The starting design is a 64-residue helical minibinder that lays its second and fourth helices against a largely helical face of an AAA domain-containing protein from an unclassified Microbacterium. Every structure and effect on binding described here is computed, not measured.

Target sequence: PFTSARPPRHIAAGGTPLPEYRATAHPATGGTADPRVILAATQTVRDLLATGTVTTPDGTRTLDPSDVAVIAPHVEQSALAAASLADLPDVFVGTINQAQGLQREAVVAIHPLLGHDVTERFALDLGRLCVALSRHRAHVTVITDERSPESLAEALREQPQHSTFALHAALLARLLGTT

Starting design: SKFDKLKDELENHPEPNPKDYFEIFADYMEENGGDDDDEFDNLSEEDKDEFVEALEIVLLPLIQ

The predicted pose of the binder on its target:
């Protein structure tokens, strides 16, 4: 029954406040280097910089490229995103390990579990996402595959007692339902 | 177990909120090499179950 005493902080896009955590879902063909996922991540950066402001008790200011990070679970993803954002070198782009100690106002995190692949490392990948969810001050957008909820539902029908699938499904439902 | 320290830190944190829990988890992963496929694959089933228990604690404030 304790509440956090953190000072209020938020990012707005085009004047509309964003929630602290959200997910967006995108068509993907699978694989770690899917260009549509990379585009979704880098376009989210560009959209945030185009109209984004950050508000704190001290006031409101425009987001700068140095306020933003892209965090990817795989080196290939971070390399592709960095290449796409080469015109914005102050935006941090890297893996979870490269982001050690990083704090940025807005984080765009690529979800480690894309497509239909449910692996034996499913719990580790969920842990990787949790690390990425620690790096923001005001806002995180998680880039997801639009097929993930159906894939998790199918996996749960095959293994109804699988706690990690259930945990991930609950997380995705929460993040995708955030307005 | 391997994750007892992590679970103790999460359970004893005085102001449970999503970002603080993610930070505690991230610090643990960084100090203990948790972001490694081979090390994860070599965990016992009991340790993997305890990793999942830690994830449940970490994610509960955000999911609820």
């Amino acid at each position: 029954p304790f509440t956090s005493a953190r000072p209020p902080r938020h990012i707005a896009a085009g004047g509309t406040p964003l929630p602290e955590y959200r997910a967006t879902a995108h068509p993907a063909t699978g694989g770690t280097a899917d260009p549509r996922v990379i585009l979704a991540a880098t376009q989210t950066v560009r959209d945030l910089l185009a109209t984004g402001t950050v508000t704190t008790p001290d006031g409101t200011r425009t987001l700068d490229p140095s306020d933003v990070a892209v965090i990817a679970p795989h080196v290939e993803q971070s390399a592709l995103a960095a290449a796409s954002l080469a015109d914005l070198p102050d935006v941090f782009v890297g893996t979870i390990n490269q982001a050690q100690g990083l704090q940025r106002e807005a984080v765009v995190a690529i979800h480690p579990l894309l497509g239909h692949d449910v692996t034996e490392r499913f719990a580790l990948d969920l842990g990787r996402l949790c690390v990425a969810l620690s790096r923001h001050r005001a806002h995180v957008t998680v880039i997801t595959d639009e097929r993930s909820p159906e894939s998790l539902a199918e996996a749960l029908r095959e293994q109804p007692q699988h706690s990690t699938f259930a945990l991930h499904a609950a997380l995705l439902a929460r993040l995708l339902g955030t307005t | 177990s391997k994750f007892d320290k992590l679970k103790d830190e999460l359970e004893n944190h005085p102001e449970p909120n999503p970002k603080d829990y993610f930070e505690i988890f991230a610090d643990y992963m960084e100090e203990n090499g948790g972001d490694d496929d081979d090390e994860f694959d070599n965990l016992s089933e009991e340790d993997k179950d305890e990793f999942v228990e830690a994830l449940e604690i970490v994610l509960l404030p955000l999911i609820q």

On the binder's helix 2, Phe22 and Phe25 cover the target's Cys130 and its neighbors, while Glu30 pairs with target Arg135. On helix 4, Leu55 and Leu59 meet a nonpolar patch around target Leu126. Between these helices, the binder's Asp35, Asp37 and Asp41 face target Arg121 and Arg128. Below, mutations are always in the binder, and residues numbered above 64 are always the target's. Each mutant is compared with the baseline, the best design so far, which changes only when a mutant outperforms it.

The first mutant combines Asp37→Glu, Val52→Tyr and Ile63→Tyr. Predicted effect on affinity: strongly detrimental. Glu37 keeps both arginine salt bridges, Tyr52 packs against His162 and Thr164, and Tyr63 hydrogen-bonds to the backbone of Leu167 and Leu171. These contacts do not explain the loss, though two bulky rings may be hard to accommodate.

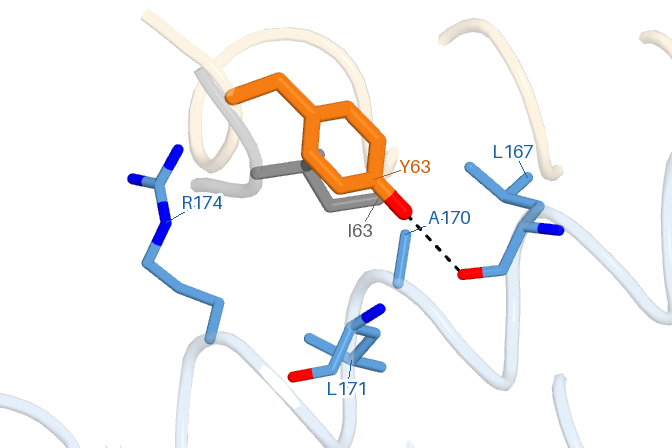
Ile63→Tyr beside target Leu167, Ala170 and Leu171, with the old side chain gray, the new one orange and target residues blue. Dashes in these pictures mark polar contacts in a single prediction; the text follows the consensus of the predictions, so the two can differ.

If Asp20→Phe, Phe22→Trp and Glu23→Asp are engineered into this binder, the target is expected to find it a much looser partner. Positions 20 and 23 make little contact before or after. Trp22 retains target Tyr21 and Leu133 but loses Cys130 and Ser134, suggesting that the larger ring seats poorly.

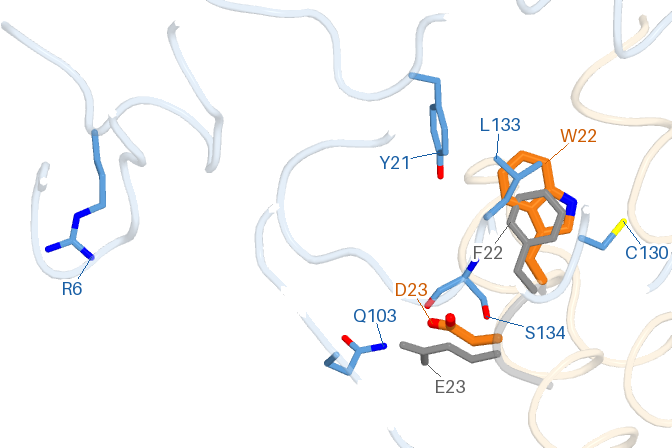
Phe22→Trp and Glu23→Asp near target Tyr21, Cys130, Leu133 and Ser134.

Here is the call for Asn17→Asp, Phe40→Tyr and Leu62→Phe: predicted binding is essentially flat. Asp17 gains a salt bridge to target Arg6, Tyr40 packs as before, and Phe62 reaches target Tyr21, Leu171, Arg174 and Leu175. The binder's Pro18 loses its contact with that tyrosine, so gains and losses may cancel.

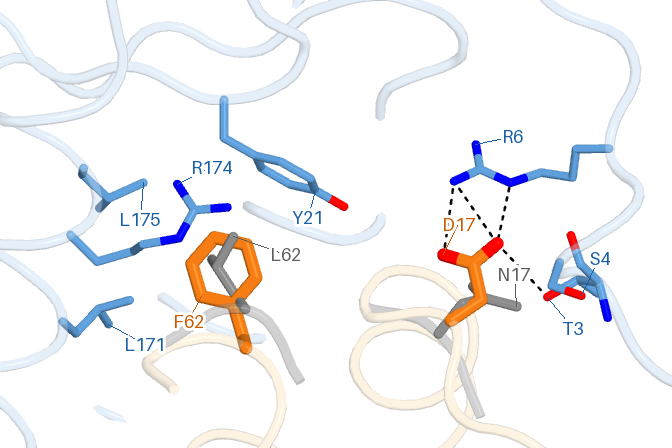
Leu62→Phe and Asn17→Asp with target Arg6, Tyr21, Leu171 and Arg174.

For Glu30→Gln, Phe40→Tyr and Glu56→Asn, the modelled effect on affinity is severely detrimental. Neutral Gln30 hydrogen-bonds to Gln100 but forfeits the Arg135 salt bridge, and Asn56 only grazes Leu167. The binder shifts, with Tyr40 leaving Arg121 and Leu124 for Leu126 and Thr164, and helix 2 losing some of its hold on Val131.

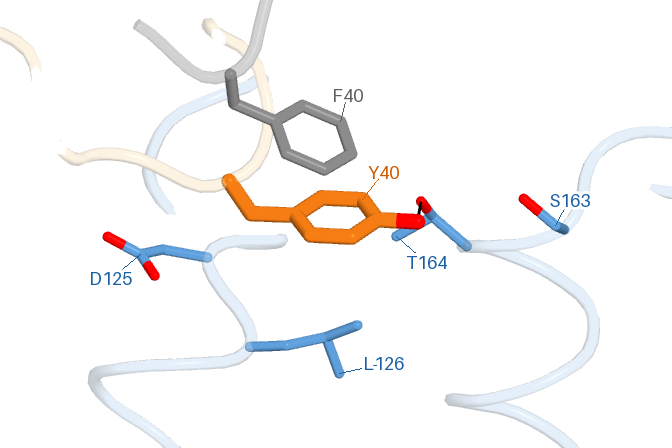
Phe40→Tyr, with the old binder laid onto the new pose, near target Leu126 and Thr164.

With Phe25→His, Glu30→Pro and Leu59→Ile, the target is predicted to find the binder a far looser partner. The smaller, polar His25 gives up Cys130 and Val131, while Ile59 keeps leucine's partners. Pro30 loses the Arg135 salt bridge and, lacking a backbone amide hydrogen, probably disturbs its helix.

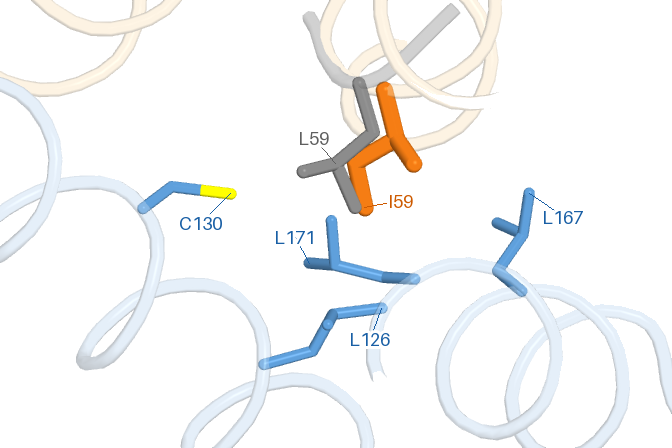
Leu59→Ile among target Leu126, Cys130, Leu167 and Leu171.

The call for Asp37→Glu, Phe40→Glu and Ile63→Met is that computed binding is sharply down. Glu40 pairs with Arg121, but positions 37 and 41 lose their salt bridges, and Met63 loses Leu171. Replacing a ring with another acid may crowd negative charge beside nonpolar Leu124.

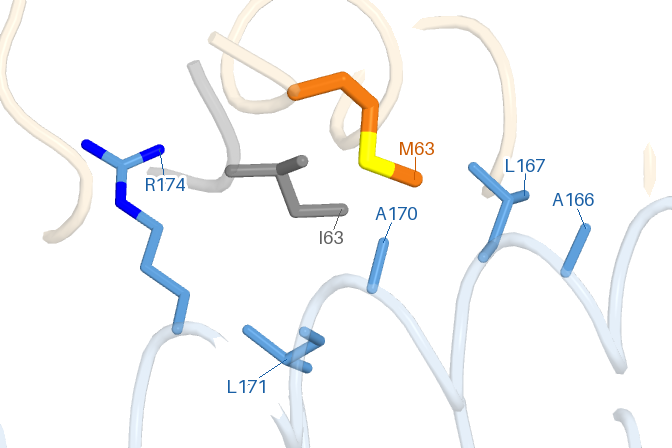
Ile63→Met near target Leu167, Ala170 and Leu171.

Next come Phe22→Ala, Glu23→His and Ile63→Glu. Expected effect on affinity: strongly detrimental. The mutant has no reliable modelled placement, so its contacts cannot be read. Stripping nonpolar bulk from both binding helices is a plausible cause.

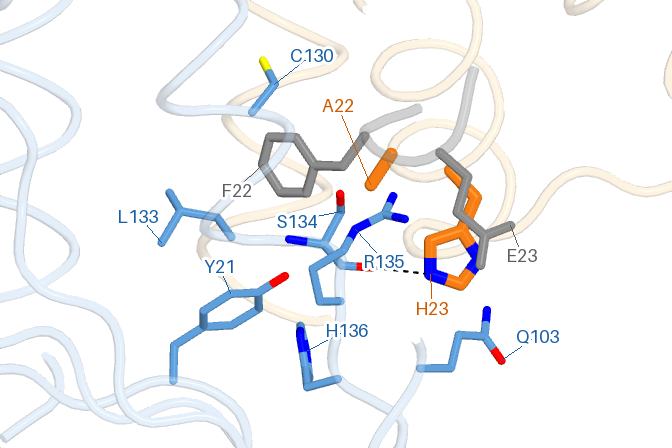
Phe22→Ala and Glu23→His with target Tyr21, Cys130, Leu133 and Ser134.

If Lys19→Arg, Leu62→Phe and Ile63→Pro are introduced, the modelled partnership becomes much looser. Arg19 keeps the hydrogen bond to the His136 backbone but approaches the like charge of target Arg6. Pro63 abandons Ala170 and Leu171, and in the shifted complex Phe62 packs only against Arg174.

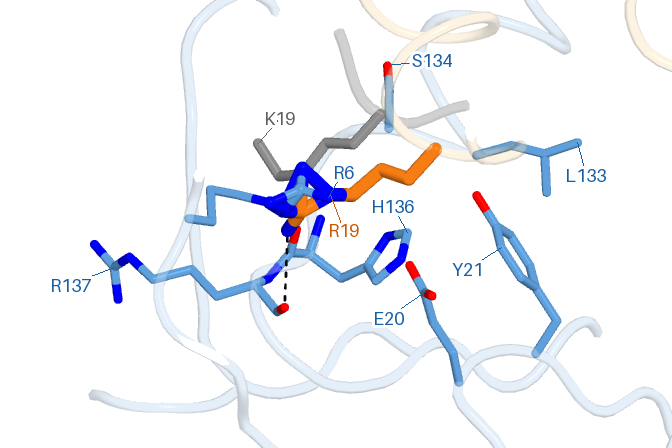
Lys19→Arg near target Arg6, Tyr21, Ser134 and His136.

Here is the call for Phe22→His, Glu30→Asp and Ile63→Val: predicted binding is down. All three keep their partners, and His22 adds a hydrogen bond to the Leu133 backbone, although Pro18 slips off target Tyr21. Smaller side chains may fill the same sites less well.

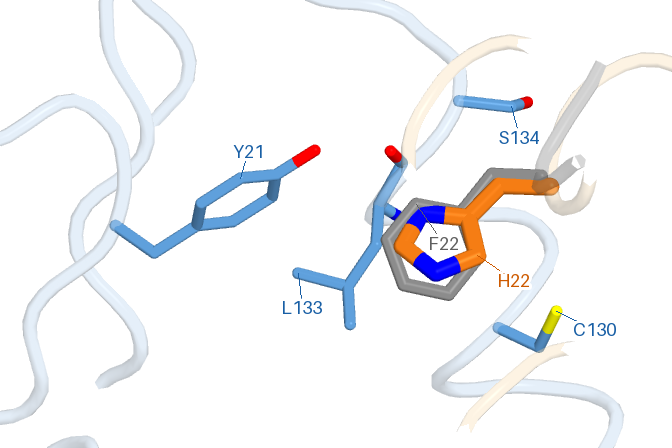
Phe22→His among target Tyr21, Cys130, Leu133 and Ser134.

For Phe22→Val, Ala26→Lys and Asp41→Ala, the computed effect on affinity is heavily detrimental. Val22 no longer reaches target Tyr21 or Leu133, Lys26 puts a charge against nonpolar Val131, and Ala41 cannot pair with Arg121. Each could contribute.

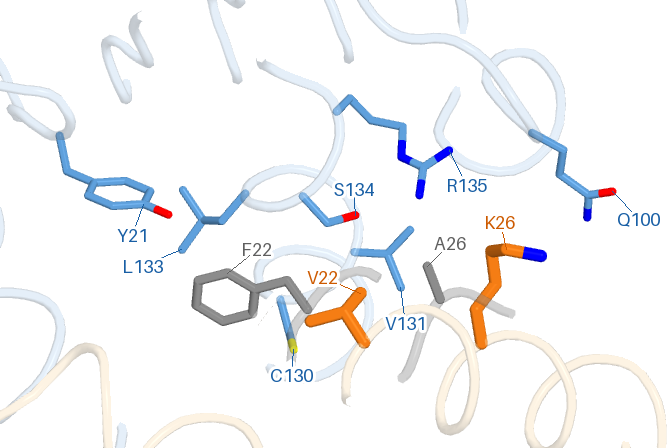
Phe22→Val and Ala26→Lys near target Tyr21, Val131 and Leu133.

Given Phe22→Val, Glu23→Gln and Leu59→Phe, the target is expected to find the binder a looser partner. Gln23 stays peripheral and Phe59 keeps leucine's neighbors. Val22 again misses target Tyr21, and Phe25 loses Val131, which suggests weaker packing along helix 2.

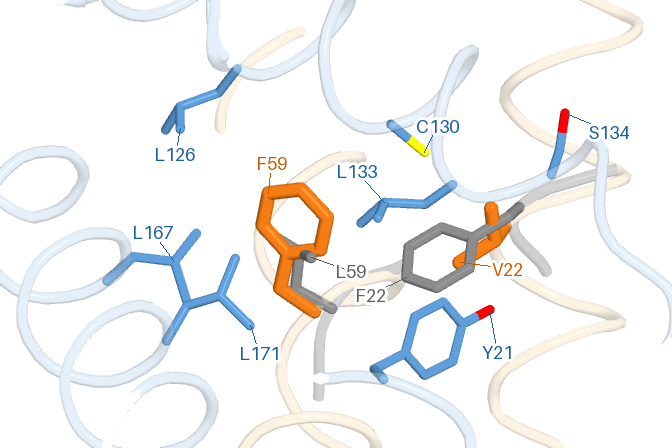
Leu59→Phe and Phe22→Val around target Tyr21, Leu126, Cys130 and Leu171.

The call for Lys19→Gln, Glu23→Arg and Leu62→Phe is that predicted binding is up. Gln19 hydrogen-bonds to the Arg137 backbone, while Arg23 takes over lysine's bond to the His136 backbone. Phe62 again spans target Tyr21, Leu171, Arg174 and Leu175. Earlier mutants with that ring brought no gain, so the combination may matter. All three mutations enter the baseline.

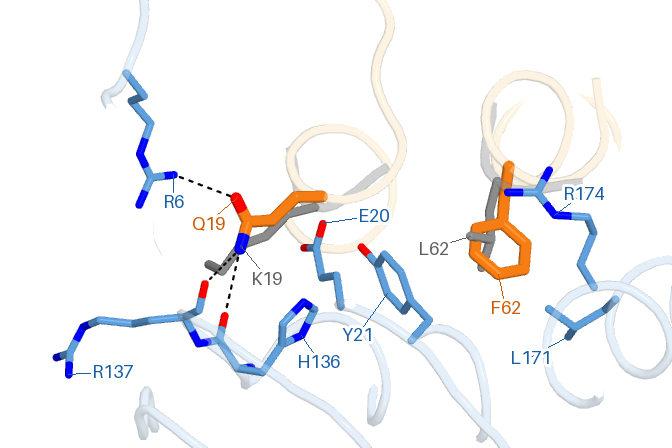
Lys19→Gln and Leu62→Phe with target Tyr21, His136, Arg137, Leu171 and Arg174.

The next mutant carries Met29→Val, Asp35→Leu and Ile63→Leu. Predicted effect on affinity: beneficial. Val29 and Leu63 preserve contact with Val131 and Ala170, respectively. Leu35 surrenders the Arg128 salt bridge but packs against Leu124, Gly127 and Arg128, and its backbone hydrogen-bonds to Asn97. With Asp37 still pairing with Arg128, nonpolar cover may be worth more here than another charge. These three also join the baseline.

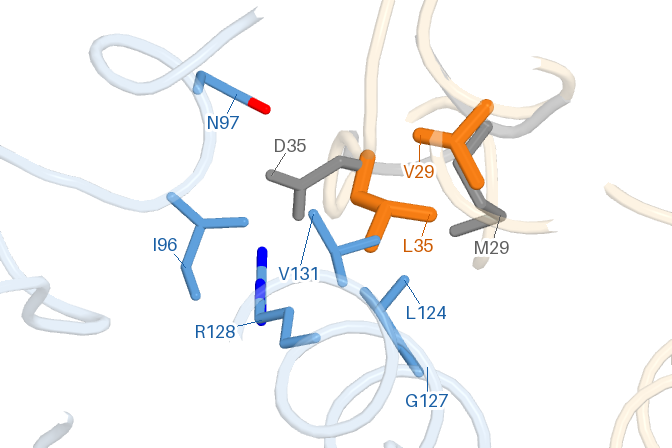
Asp35→Leu and Met29→Val near target Asn97, Leu124, Arg128 and Val131.

If Asp27→Glu, Asp37→Glu and Leu59→Val are built into this new baseline, the target is predicted to find it a looser partner. Position 27 stays off the interface and Glu37 keeps both salt bridges. The shorter Val59, however, loses Leu126 and Cys130, and the bond from Leu35 to Asn97 disappears.

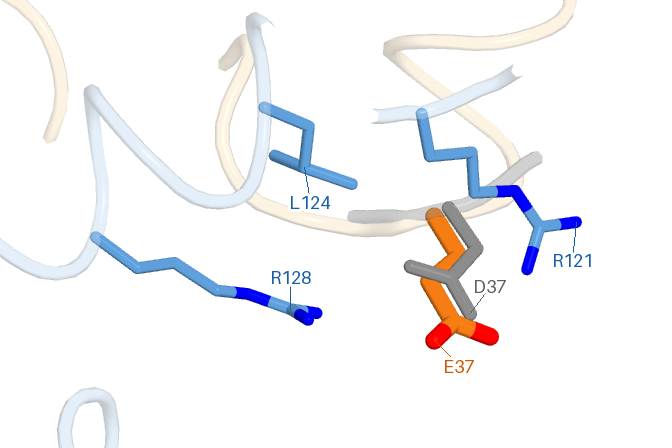
Asp37→Glu beside target Arg121, Leu124 and Arg128.

Here is the call for Asp37→Glu, Phe40→Tyr and Leu59→Val: modelled binding is down. Tyr40 packs as phenylalanine does, but Glu37 loses its salt bridge to Arg128. Val59 again falls short of Leu126 and Cys130, probably leaving the nonpolar patch underfilled.

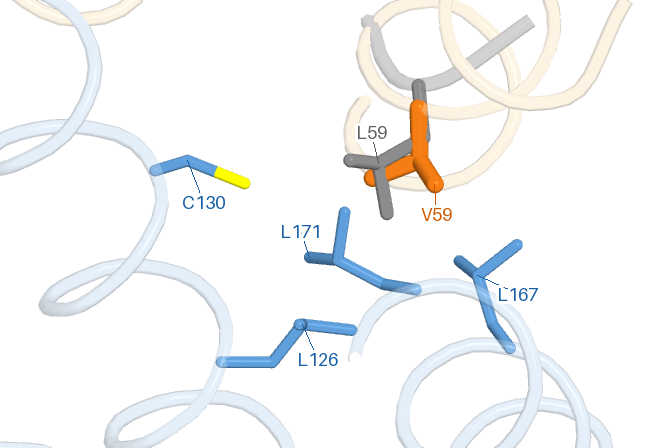
Leu59→Val among target Leu126, Cys130, Leu167 and Leu171.

For Phe22→Trp, Gly34→Ala and Leu35→Phe, the expected effect on affinity is strongly detrimental. Trp22 keeps phenylalanine's partners this time. Phe35 moves from Leu124 and Gly127 to Ile96 and Val131, losing the Asn97 bond. A bulkier residue next to a lost glycine may reshape the loop.

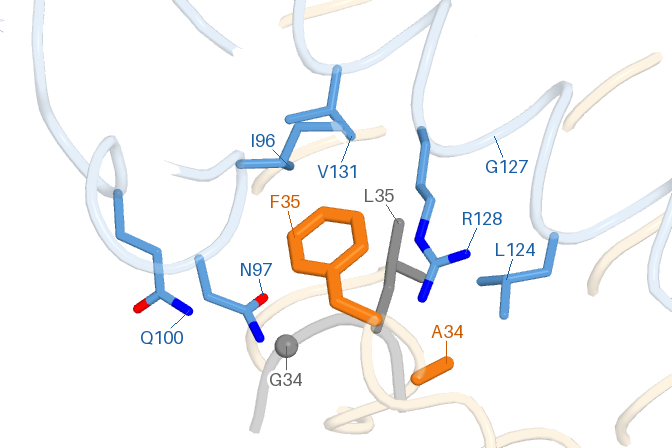
Leu35→Phe and Gly34→Ala near target Ile96, Asn97, Leu124 and Val131.

With Arg23→Leu, Val52→Ser and Phe62→Ile, the computed partnership is looser. Leu23 still touches Ser134, but its side chain cannot hydrogen-bond to the His136 backbone. Ser52 remains marginal, and Ile62 gives up the ring's packing against target Tyr21, Leu171 and Leu175. The losses at 23 and 62 are the likelier causes.

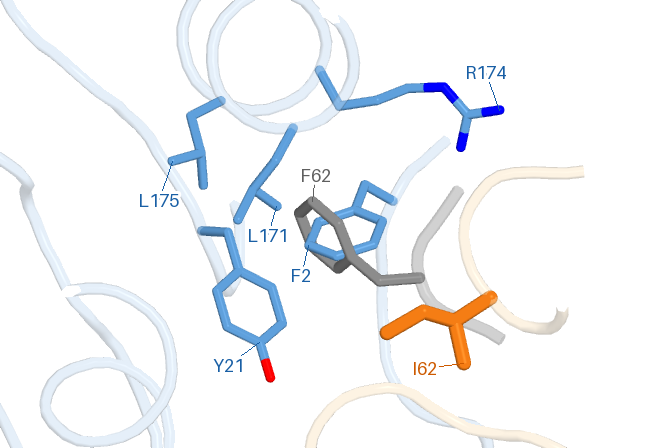
Phe62→Ile near target Tyr21, Leu171, Arg174 and Leu175.

The call for Asp37→Glu, Phe40→Tyr and Leu59→Ile is that predicted binding is down. Unlike valine, Ile59 retains all of leucine's partners, and Tyr40 packs as before. Yet the salt bridge from position 37 to Arg128 and the bond from Leu35 to Asn97 are both lost, hinting that glutamate's extra length unsettles this region.

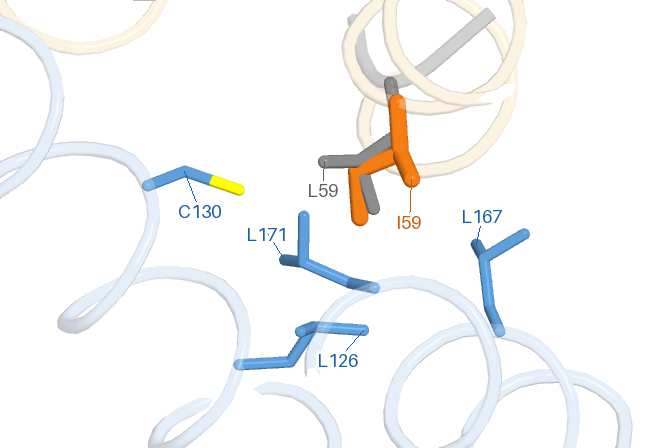
Leu59→Ile with target Leu126, Cys130, Leu167 and Leu171.

The best design overall carries Lys19→Gln, Glu23→Arg, Met29→Val, Asp35→Leu, Leu62→Phe and Ile63→Leu. Its interface is modelled with confidence, and it is predicted to bind better than the starting design.

Final design: SKFDKLKDELENHPEPNPQDYFRIFADYVEENGGLDDDEFDNLSEEDKDEFVEALEIVLLPFLQ

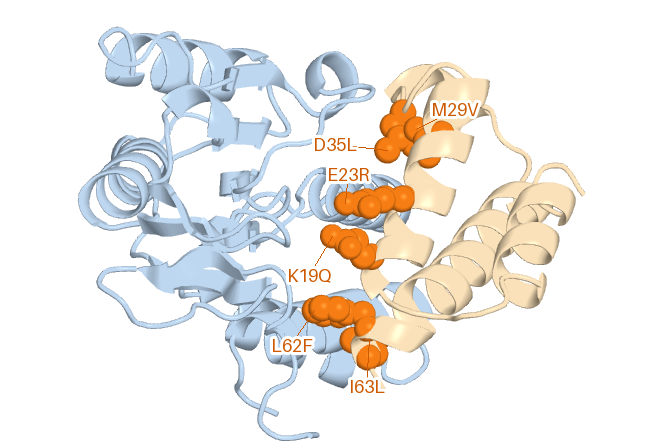
The final complex, with the target pale blue, the binder pale orange and side chains that differ from the start as orange spheres.

Because the mutations come in groups, preferences at single positions are inferences. The predictions favor a nonpolar core, with binder Phe22 and Phe25 over the target's Cys130 region, Leu59 between Leu126 and Leu171, and Phe62 against target Tyr21 and Leu175. They also favor moderate aliphatic side chains at binder positions 29, 35 and 63, and a ring at 40 beside Leu124.

At the rim, the predictions favor Gln19 and Arg23 as hydrogen-bond donors to the backbone of target His136 and Arg137, Glu30 opposite Arg135, and aspartates at 37 and 41 for Arg121 and Arg128. They disfavor replacing Phe22 or Leu59, lengthening Asp37, removing the charge at 30 and putting proline into the binding helices. Every mutant with such a change is predicted to bind less well, even when it gains new contacts.